Minibinder design against a Bacillales dehydratase

The starting design was a 94-residue minibinder that sat along an exposed strand of a dehydratase from Bacillales. All structures and binding effects described here were predicted by computation, not measured in a laboratory.

Target sequence: MDLDKSVIGLKSEKYVFEVEKRHVYQFASAIGDDNLLYTDQEYAKQSPYEGMIVPPTFPVAMNNGDVELPLQLDHRRMLHGEQEFLYYQPIRIGDRLHCQMKVSDLYDREGKSGKMQFLVLDTEMKDKQGELVCISRMNIIYRQLTKT

Starting binder sequence: MSALRYLAVLGVMLSNVDLSPKQVERMRKIAERILAKLEKGEEVDDDEIIAQIMSIVASPAGPTGRIKMDFILDDDDETYEKAANEFLEAMGLR

Backbone model:
Amino acid sequence: MDLDKSVIGLKSEKYVFEVEKRHVYQFASAIGDDNLLYTDQEYAKQSPYEGMIVPPTFPVAMNNGDVELPLQLDHRRMLHGEQEFLYYQPIRIGDRLHCQMKVSDLYDREGKSGKMQFLVLDTEMKDKQGELVCISRMNIIYRQLTKT
Amino acid sequence: MSALRYLAVLGVMLSNVDLSPKQVERMRKIAERILAKLEKGEEVDDDEIIAQIMSIVASPAGPTGRIKMDFILDDDDETYEKAANEFLEAMGLR
């Protein structure tokens, strides 16, 4: 069943994500980025950031599978079509981020295999004062299954 | 078949972005990991692979910044298979 535009504005429950040094180190290693800003506390303290930060792509690792939107999705129809990160502040080791996922948009396109829907999901990450730190935007292609 | 899409995206990146030798080597390592998963019949983790691909060209932003990447090439598997095979040949990994 195709998604209806009434899903725009749906939100997950709010959750807290703690940015742990070990997790960031493992992530940086896994993506093959040896930048000392992510791995060396003394180096990072002397940088303009004045402390260790996360790799720019780290927000993809902050979705631990417990985030649920109140909508029915067939995961077999989902393709990750676009990824965007908008930073308002750096994410730092030790941060406690207050997060919420939202359906920001839904739009249709005609593809070679029939109608495709584009579901735009934003995860807003805020500091303890409620100020934006980062928005992680996923544009999910919701397409017809073409084969058995 | 979703893994073939990521190989195709790497091919588009190789063709359209001036990459340093270090960046090309990181790209090669990502491709090798994808191939190893495919050969074992294992699934790739979409979030992990997307992070690895975007990280080839991503750098720390200043206090503010935007990083964006499009993983959409086409909506059929034959297009992805062709692009993925061309990329693998270009990298010497076929």
């Amino acid at each position: 069943m195709d998604l209806d535009k009434s899903v725009i504005g749906l939100k997950s429950e709010k959750y807290v994500f703690e940015v742990e040094k070990r997790h960031v180190y493992q992530f940086a290693s896994a993506i093959g980025d040896d930048n000392l800003l992510y791995t060396d506390q003394e180096y990072a303290k002397q940088s303009p950031y004045e402390g260790m930060i996360v790799p720019p792509t780290f927000p993809v690792a902050m979705n631990n599978g417990d985030v649920e939107l109140p909508l029915q999705l067939d995961h077999r129809r989902m393709l990750h079509g676009e990824q965007e990160f908008l930073y308002y502040q750096p994410i730092r080791i030790g941060d406690r981020l207050h997060c919420q996922m939202k359906v920001s948009d839904l739009y249709d396109r005609e593809g070679k295999s029939g109608k495709m829907q584009f579901l735009v999901l934003d995860t807003e990450m805020k500091d303890k004062q409620g100020e934006l730190v980062c928005i992680s935007r996923m544009n999910i292609i919701y397409r017809q299954l073409t084969k058995t | 078949m979703s893994a073939l899409r990521y190989l195709a995206v790497l091919g588009v990146m190789l063709s359209n972005v001036d990459l340093s030798p270090k960046q090309v080597e990181r790209m090669r390592k990502i491709a090798e990991r994808i191939l190893a998963k495919l050969e074992k019949g294992e699934e790739v983790d979409d979030d992990e692979i997307i992070a690895q691909i975007m990280s080839i060209v991503a750098s720390p932003a200043g206090p503010t910044g935007r990083i964006k990447m499009d993983f959409i090439l086409d909506d059929d598997d034959e297009t992805y298979e062709k692009a993925a095979n061309e990329f693998l040949e270009a990298m010497g990994l076929r």

The binder's strand, Thr64 to Asp70, and the adjoining Phe71 paired backbone to backbone with the target between Gly81 and Tyr87. Its third helix laid Ile50 and Met54 against target His80, Gln83 and Phe85, and Ala51, Gln52 and Ser55 against the target helix bearing Phe27, Ala30 and Ile31. An acidic binder loop reached target Lys112. Each mutant was made from the best design so far, the incumbent, and compared with it. Swaps always refer to binder residues.

1. The swaps A61E and T64R changed a loop alanine whose backbone hydrogen-bonded to target Tyr49 and a strand threonine resting on target Tyr88. The mutant was predicted to match the incumbent. Glu61 kept the hydrogen bond, which needs no particular side chain, and Arg64 only grazed target Tyr87 and Tyr88. Neither new charge found a partner.

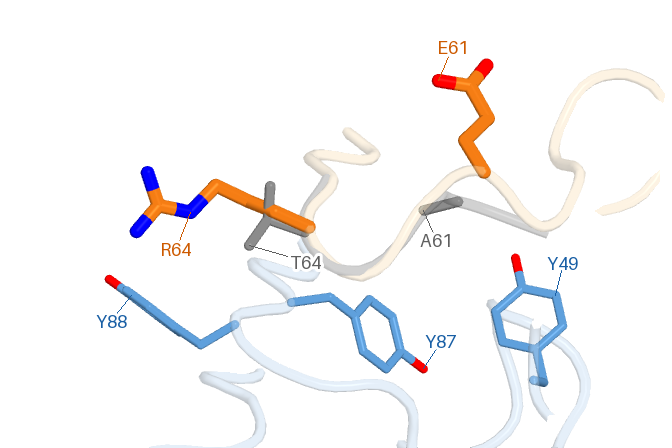
A61E and T64R beside target Tyr49, Tyr87 and Tyr88, with old side chains in gray, new ones in orange and target residues in blue. The close-ups each come from a single predicted structure, whose polar contacts are dashed; the discussion ignores those that don't recur across predictions.

2. F71Y and I72V altered the loop after the strand, where Phe71 paired with the backbone of target Gly81 and Ile72 lay against target Gly81 and Ile141. They left an equally good binder in the prediction. Both conservative replacements kept those contacts, and Tyr71 added packing along target Gly81 to Gln83. The hydrogen bonds from binder Gln52 and Ser55 disappeared, perhaps offsetting any gain.

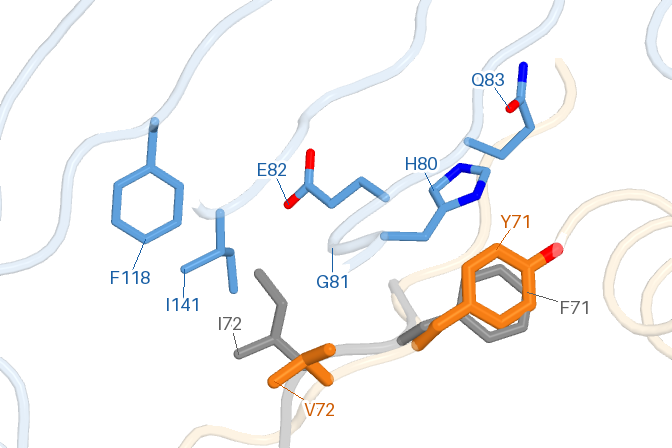
F71Y and I72V near target Gly81, Glu82, Gln83 and Ile141.

3. L38M and A83L fell in the binder's second and fourth helices, at positions without lasting target contact. As far as binding went, they were computed to be neutral. Neither new side chain engaged the target, which probably explains the result.

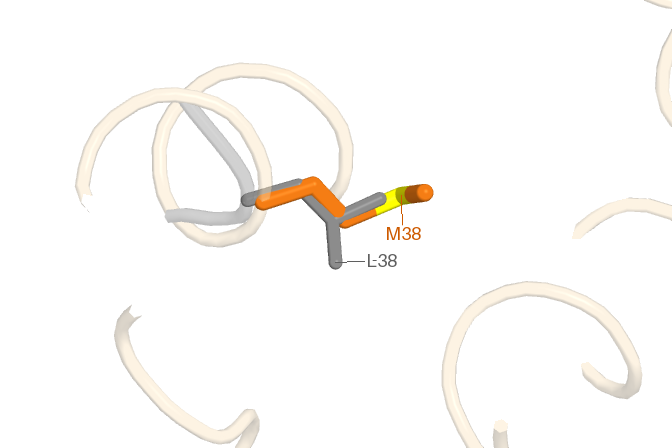
L38M, with no target residue near enough to be drawn.

4. E48Y replaced a third-helix glutamate that brushed target Ala30, and F71Y again changed the residue paired with target Gly81. The model put this mutant on a par with the incumbent. Tyr48 covered target Phe27, Ala30 and Ile31, a reasonable surface for a ring. However, Tyr71 now only skimmed target Gly81, and binder Gln52, Ser55 and Asp75 lost hydrogen bonds, so gains and losses may have cancelled.

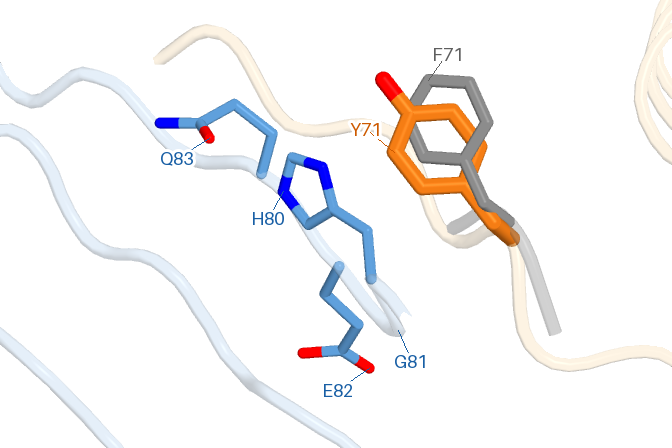
F71Y beside target His80, Gly81, Glu82 and Gln83.

5. A51R changed a helix alanine lying against target Phe27, while D74E lengthened a loop residue salt-bridged to target Lys112. With both in place, predicted binding was far weaker, and the model could not place the binder reliably. A long, charged arginine in a close nonpolar contact seemed a likelier cause than the mild change of acid, but the swaps were not tested apart.

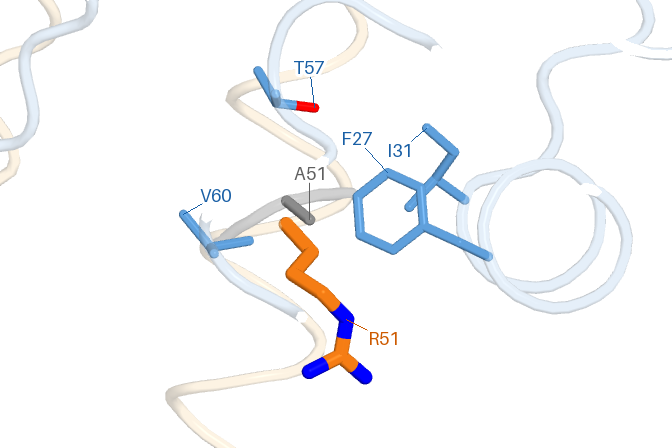
A51R among target Phe27, Ile31, Thr57 and Val60.

6. P60A removed a loop proline resting on target Leu37 and Tyr38. K68R replaced a strand lysine that lay across target Glu82 and Glu84 and formed a salt bridge with the former. The model suggested that affinity stayed where it was. Arg68 kept the positive charge and the same contacts. Ala60 no longer held the target, suggesting that the proline's packing was dispensable.

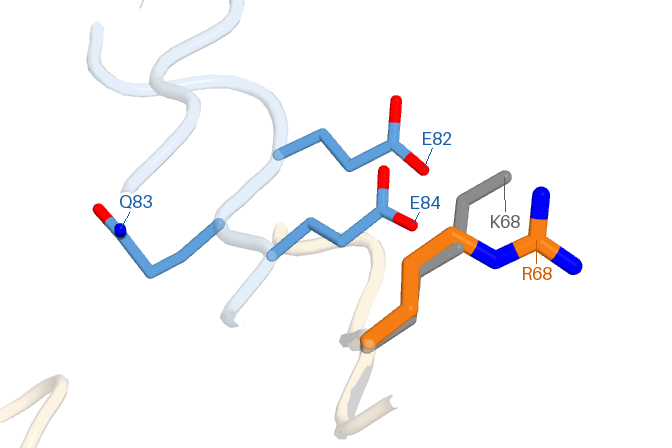
K68R over target Glu82, Gln83 and Glu84.

7. R26S shortened a second-helix arginine hydrogen-bonded to the backbone of target Ile31 and Gly32, and D70S removed an acid close to target Glu82. The pair performed about as well as the incumbent in the prediction. Ser26 lost contact, while Ser70 settled against target Glu82. Relief of charge repulsion may have paid for the missing hydrogen bonds.

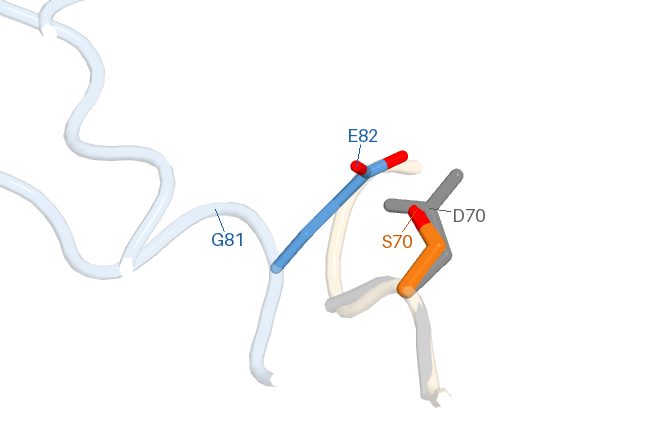
D70S next to target Gly81 and Glu82.

8. P60D replaced the proline on target Leu37 and Tyr38, and F71Y once more altered the partner of target Gly81. They left a binder predicted to be weaker. Asp60 hydrogen-bonded to target Asn35, Tyr71 kept its pairing and bonded to target His80, and binder Pro63 met target Tyr49. Since Tyr71 and the loss of the proline had each been tolerated in other mutants, suspicion fell on the new acid, perhaps ill suited to a region that includes target Asp33 and Asp34.

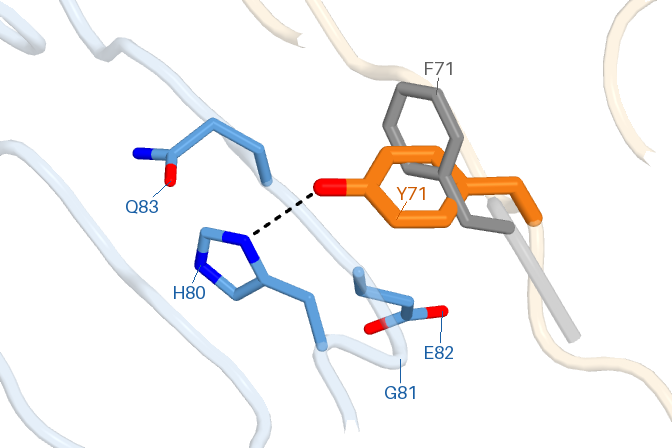
F71Y alongside target His80 to Gln83.

9. S55D changed a helix serine that touched target Ile31 and hydrogen-bonded to target Thr57. T64Y changed the threonine on target Tyr88. For binding, the pair was predicted to be beneficial, and this mutant became the incumbent. Tyr64 paired with the backbone of target Tyr87, extending the strand contact. Binder Ala61 and Arg66 gained packing on target Tyr87 and Leu86, and binder Arg33 bonded to target Ala30 as Gln52 let go of it. Asp55 sat against target Ile31 and Asp33, despite the like charge. The longer pairing was a plausible explanation, but neither swap could be credited alone.

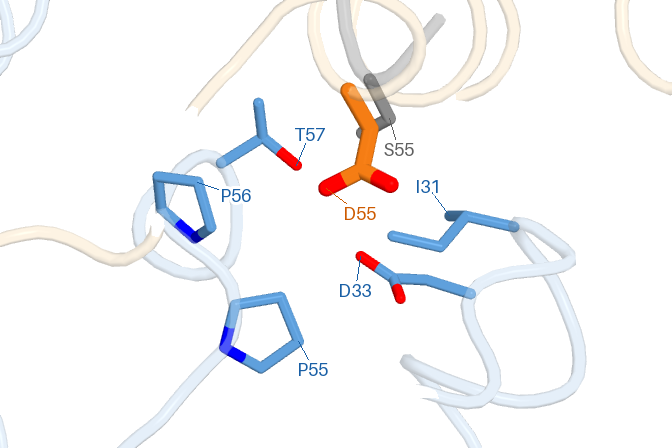
S55D beside target Ile31, Asp33, Pro56 and Thr57.

10. D55L replaced the new aspartate beside target Ile31 and Asp33, and I72T replaced the isoleucine on target Leu79, Gly81 and Ile141. The mutant came out of the prediction as a far poorer binder. Leu55 reached target Pro56, but binder Arg26 lost its hydrogen bonds and binder Lys22 its salt bridge to target Asp34. Thr72 bonded to target Gly81 but left Leu79. Extra bulk at 55 may have displaced the second helix, and threonine may have been too polar for the patch under 72.

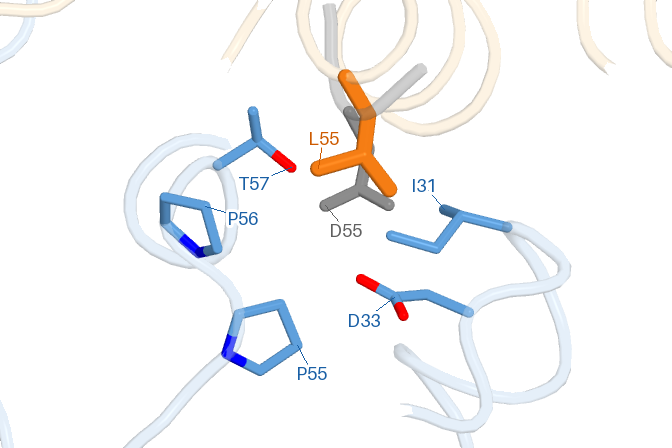
D55L near target Ile31, Asp33, Pro55 and Pro56.

11. M54A trimmed the helix methionine on target Gln83 and Phe85, while M69Q changed a strand residue paired with the backbone of target Gln83. With these in place, modelled binding was weaker than for the incumbent. Gln69 kept the pairing, but Ala54 only grazed target Thr57. A gap where the methionine had been was the likely cost, though Gln69 may have contributed.

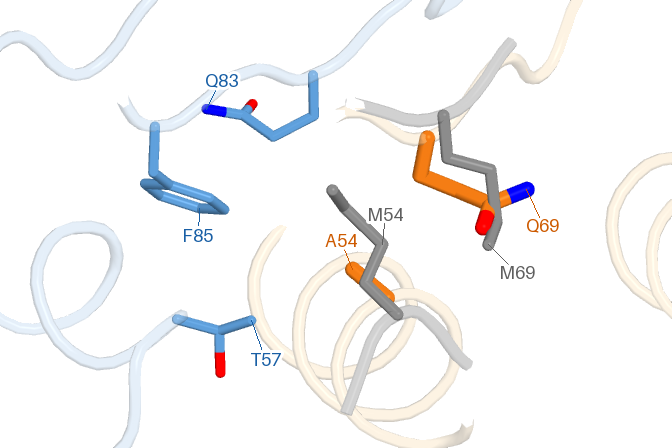
M54A and M69Q with target Thr57, Gln83 and Phe85.

12. R26E reversed the charge of the arginine bonded to target Ile31 and Gly32, and Q52R replaced a glutamine lying on target Ile31. The model suggested lower affinity than before. Arg52 kept that packing and bonded to the backbone of target Ala30, but Glu26 lost contact, and the links from binder Lys22 and Arg33 vanished too. An acid facing the loop that carries target Asp33 and Asp34 may have pushed the second helix away.

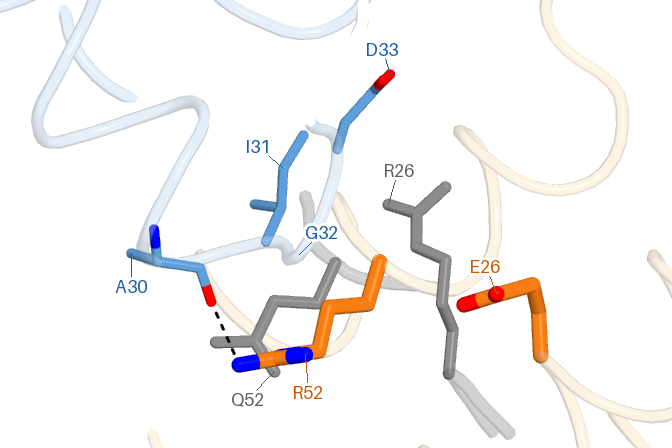
R26E and Q52R by target Ala30, Ile31, Gly32 and Asp33.

13. R26Q changed the same arginine, and F71E replaced the phenylalanine paired with target Gly81. The mutant was predicted to underperform the incumbent by a wide margin. Neither new residue held the target, and binder Tyr64 lost its pairing at the opposite end of the strand. Because a neutral residue at 26 had been tolerated earlier, the likelier cause was trading the ring at 71 for an acid near target Glu82.

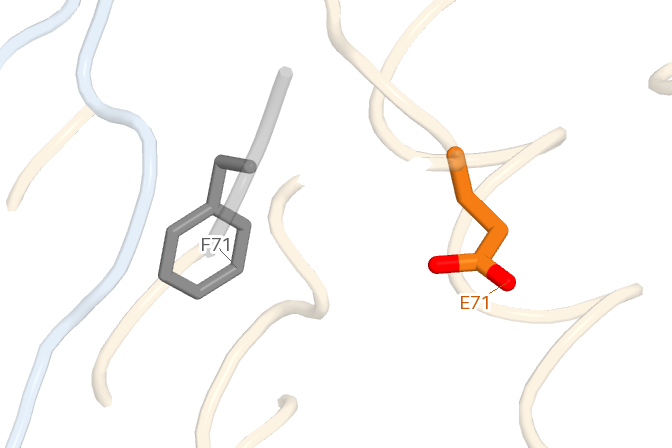
F71E, with the old binder overlaid on the new pose and no target residue close enough to draw.

14. D47L replaced a third-helix aspartate that barely reached target Val60 and His80, and D70N replaced the acid near target Glu82. They left a binder predicted to be stronger, which became the incumbent. Leu47 packed against target Val60 and His80, and Asn70 hydrogen-bonded to target Glu82. Binder Ala51 and Ala61 gained contacts with target Thr57 and Pro56, while Lys68 lost its salt bridge and Arg66 its packing on target Leu86. Both added nonpolar contact and a repulsion turned into a hydrogen bond could have helped, in unknown shares.

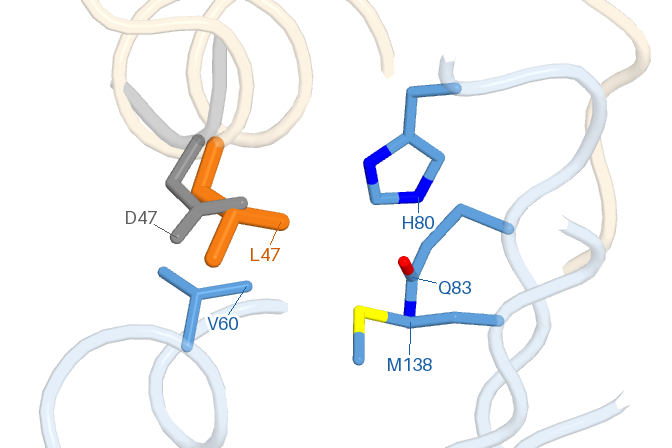
D47L among target Val60, His80, Gln83 and Met138.

15. E48L changed a glutamate with no lasting target contact, and A51G an alanine whose backbone bonded to target Thr57. Their computed effect on binding was neutral. Gly51 kept the bond, and Leu48 only skimmed target Phe27, Ala30 and Ile31. Binder Leu47 lost its packing without evident cost, a reason not to credit it alone for the previous gain.

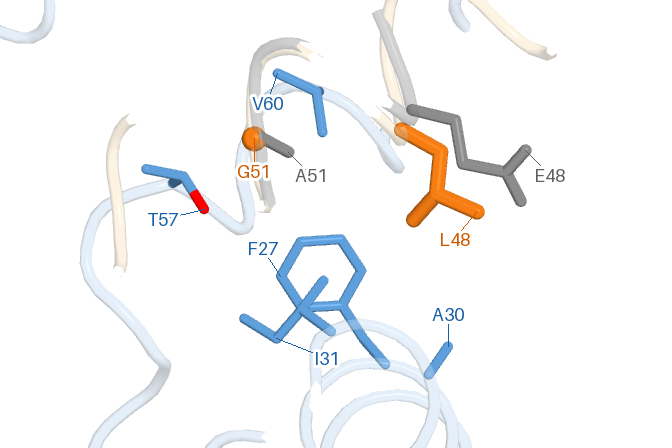
E48L and A51G near target Phe27, Ala30, Ile31 and Thr57.

16. M54A again cut back the methionine on target Gln83 and Phe85, now with I72L at the patch formed by target Leu79, Gly81 and Ile141. The model judged this a poorer binder than the incumbent. Leu72 stayed on target Ile141, reached Phe118 and paired with Gly81, whereas Ala54 again made almost no contact. A second decline with M54A strengthened the inference that the methionine's bulk mattered.

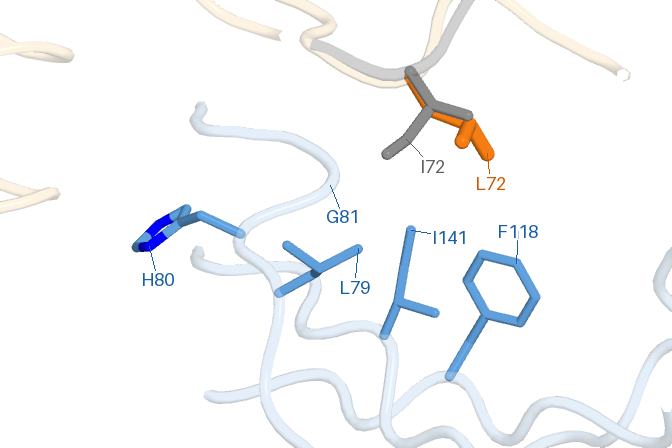
I72L beside target Leu79, Gly81, Phe118 and Ile141.

17. D46E lengthened a third-helix acid with no lasting target contact, and Q52M replaced the glutamine on target Ile31. With both in place, predicted binding was about the same. Met52 took over the packing, and Glu46 just brushed target His80. Binder Lys68 regained its salt bridge while Leu47 slipped off target Val60, small shifts that apparently balanced.

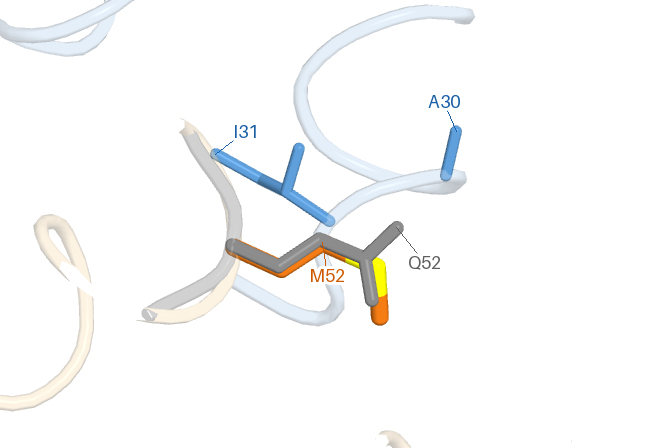
Q52M next to target Ala30 and Ile31.

18. D55Q replaced the aspartate against target Ile31 and Asp33, and F71I the phenylalanine paired with target Gly81. The model suggested that affinity fell far below the incumbent's. Yet Gln55 hydrogen-bonded to target Asp33 and Thr57 and packed more widely, and Ile71 kept the pairing. Binder Arg26 traded its backbone bonds for a salt bridge to target Asp33, and Leu47 left target His80. These contacts did not explain so large a drop, though crowding at 55 or the missing ring at 71 may have contributed.

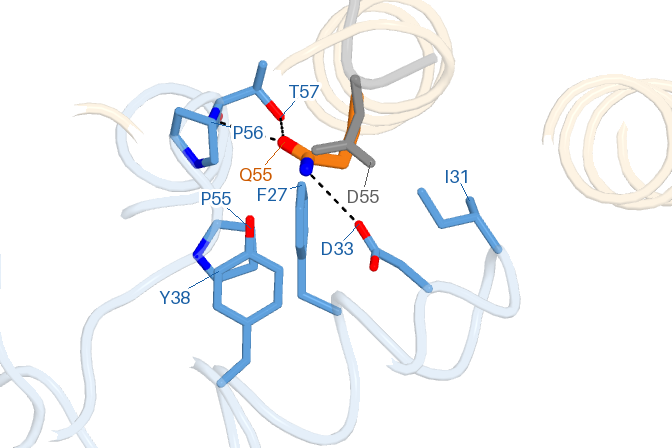
D55Q among target Ile31, Asp33, Pro55, Pro56 and Thr57.

The best design overall was mutant 14, carrying D47L, S55D, T64Y and D70N. It was predicted to bind far better than the starting design, with a confidently modelled interface.

Final binder sequence: MSALRYLAVLGVMLSNVDLSPKQVERMRKIAERILAKLEKGEEVDDLEIIAQIMDIVASPAGPYGRIKMNFILDDDDETYEKAANEFLEAMGLR

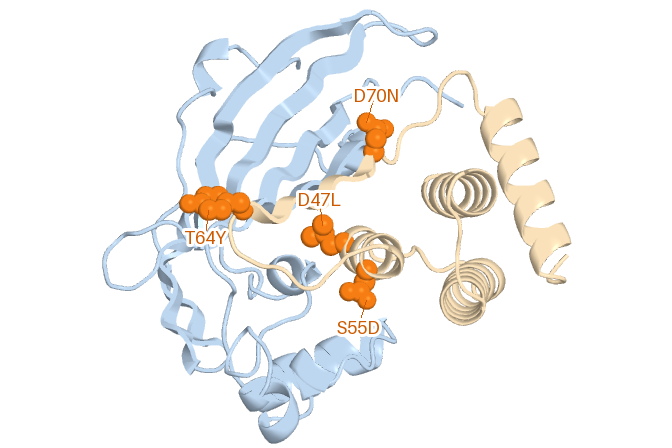
The final complex, with the target in pale blue, the binder in pale orange and side chains that differ from the start as orange spheres.

The predictions favored a binder that paired with the target's backbone from Gly81 to Tyr87, using positions 64 to 71. Along that strand they favored Tyr64, Ile67 against target Pro56, Phe85 and Tyr87, basic residues at 66 and 68 facing target Glu84 and Glu82, and a neutral hydrogen-bonding partner for Glu82 at 70. Position 71 did best with an aromatic ring, and 72 with a branched nonpolar side chain on target Ile141.

On the third helix, the favored arrangement had nonpolar bulk at 47, 50 and 54 against target Val60, His80, Gln83 and Phe85, with alanine or glycine at 51 and a short polar residue at 55. Arg26 and Lys22 suited the target's Ile31 to Asp34 stretch, and Asp75 met target Lys112. Positions 38, 46, 48 and 83 offered little with the swaps tried.

The predictions argued against arginine at 51, alanine at 54, leucine or glutamine at 55, threonine at 72, isoleucine at 71, and acids at 26, 60 or 71. Every swap was tested in a pair, so each of these warnings remained an inference.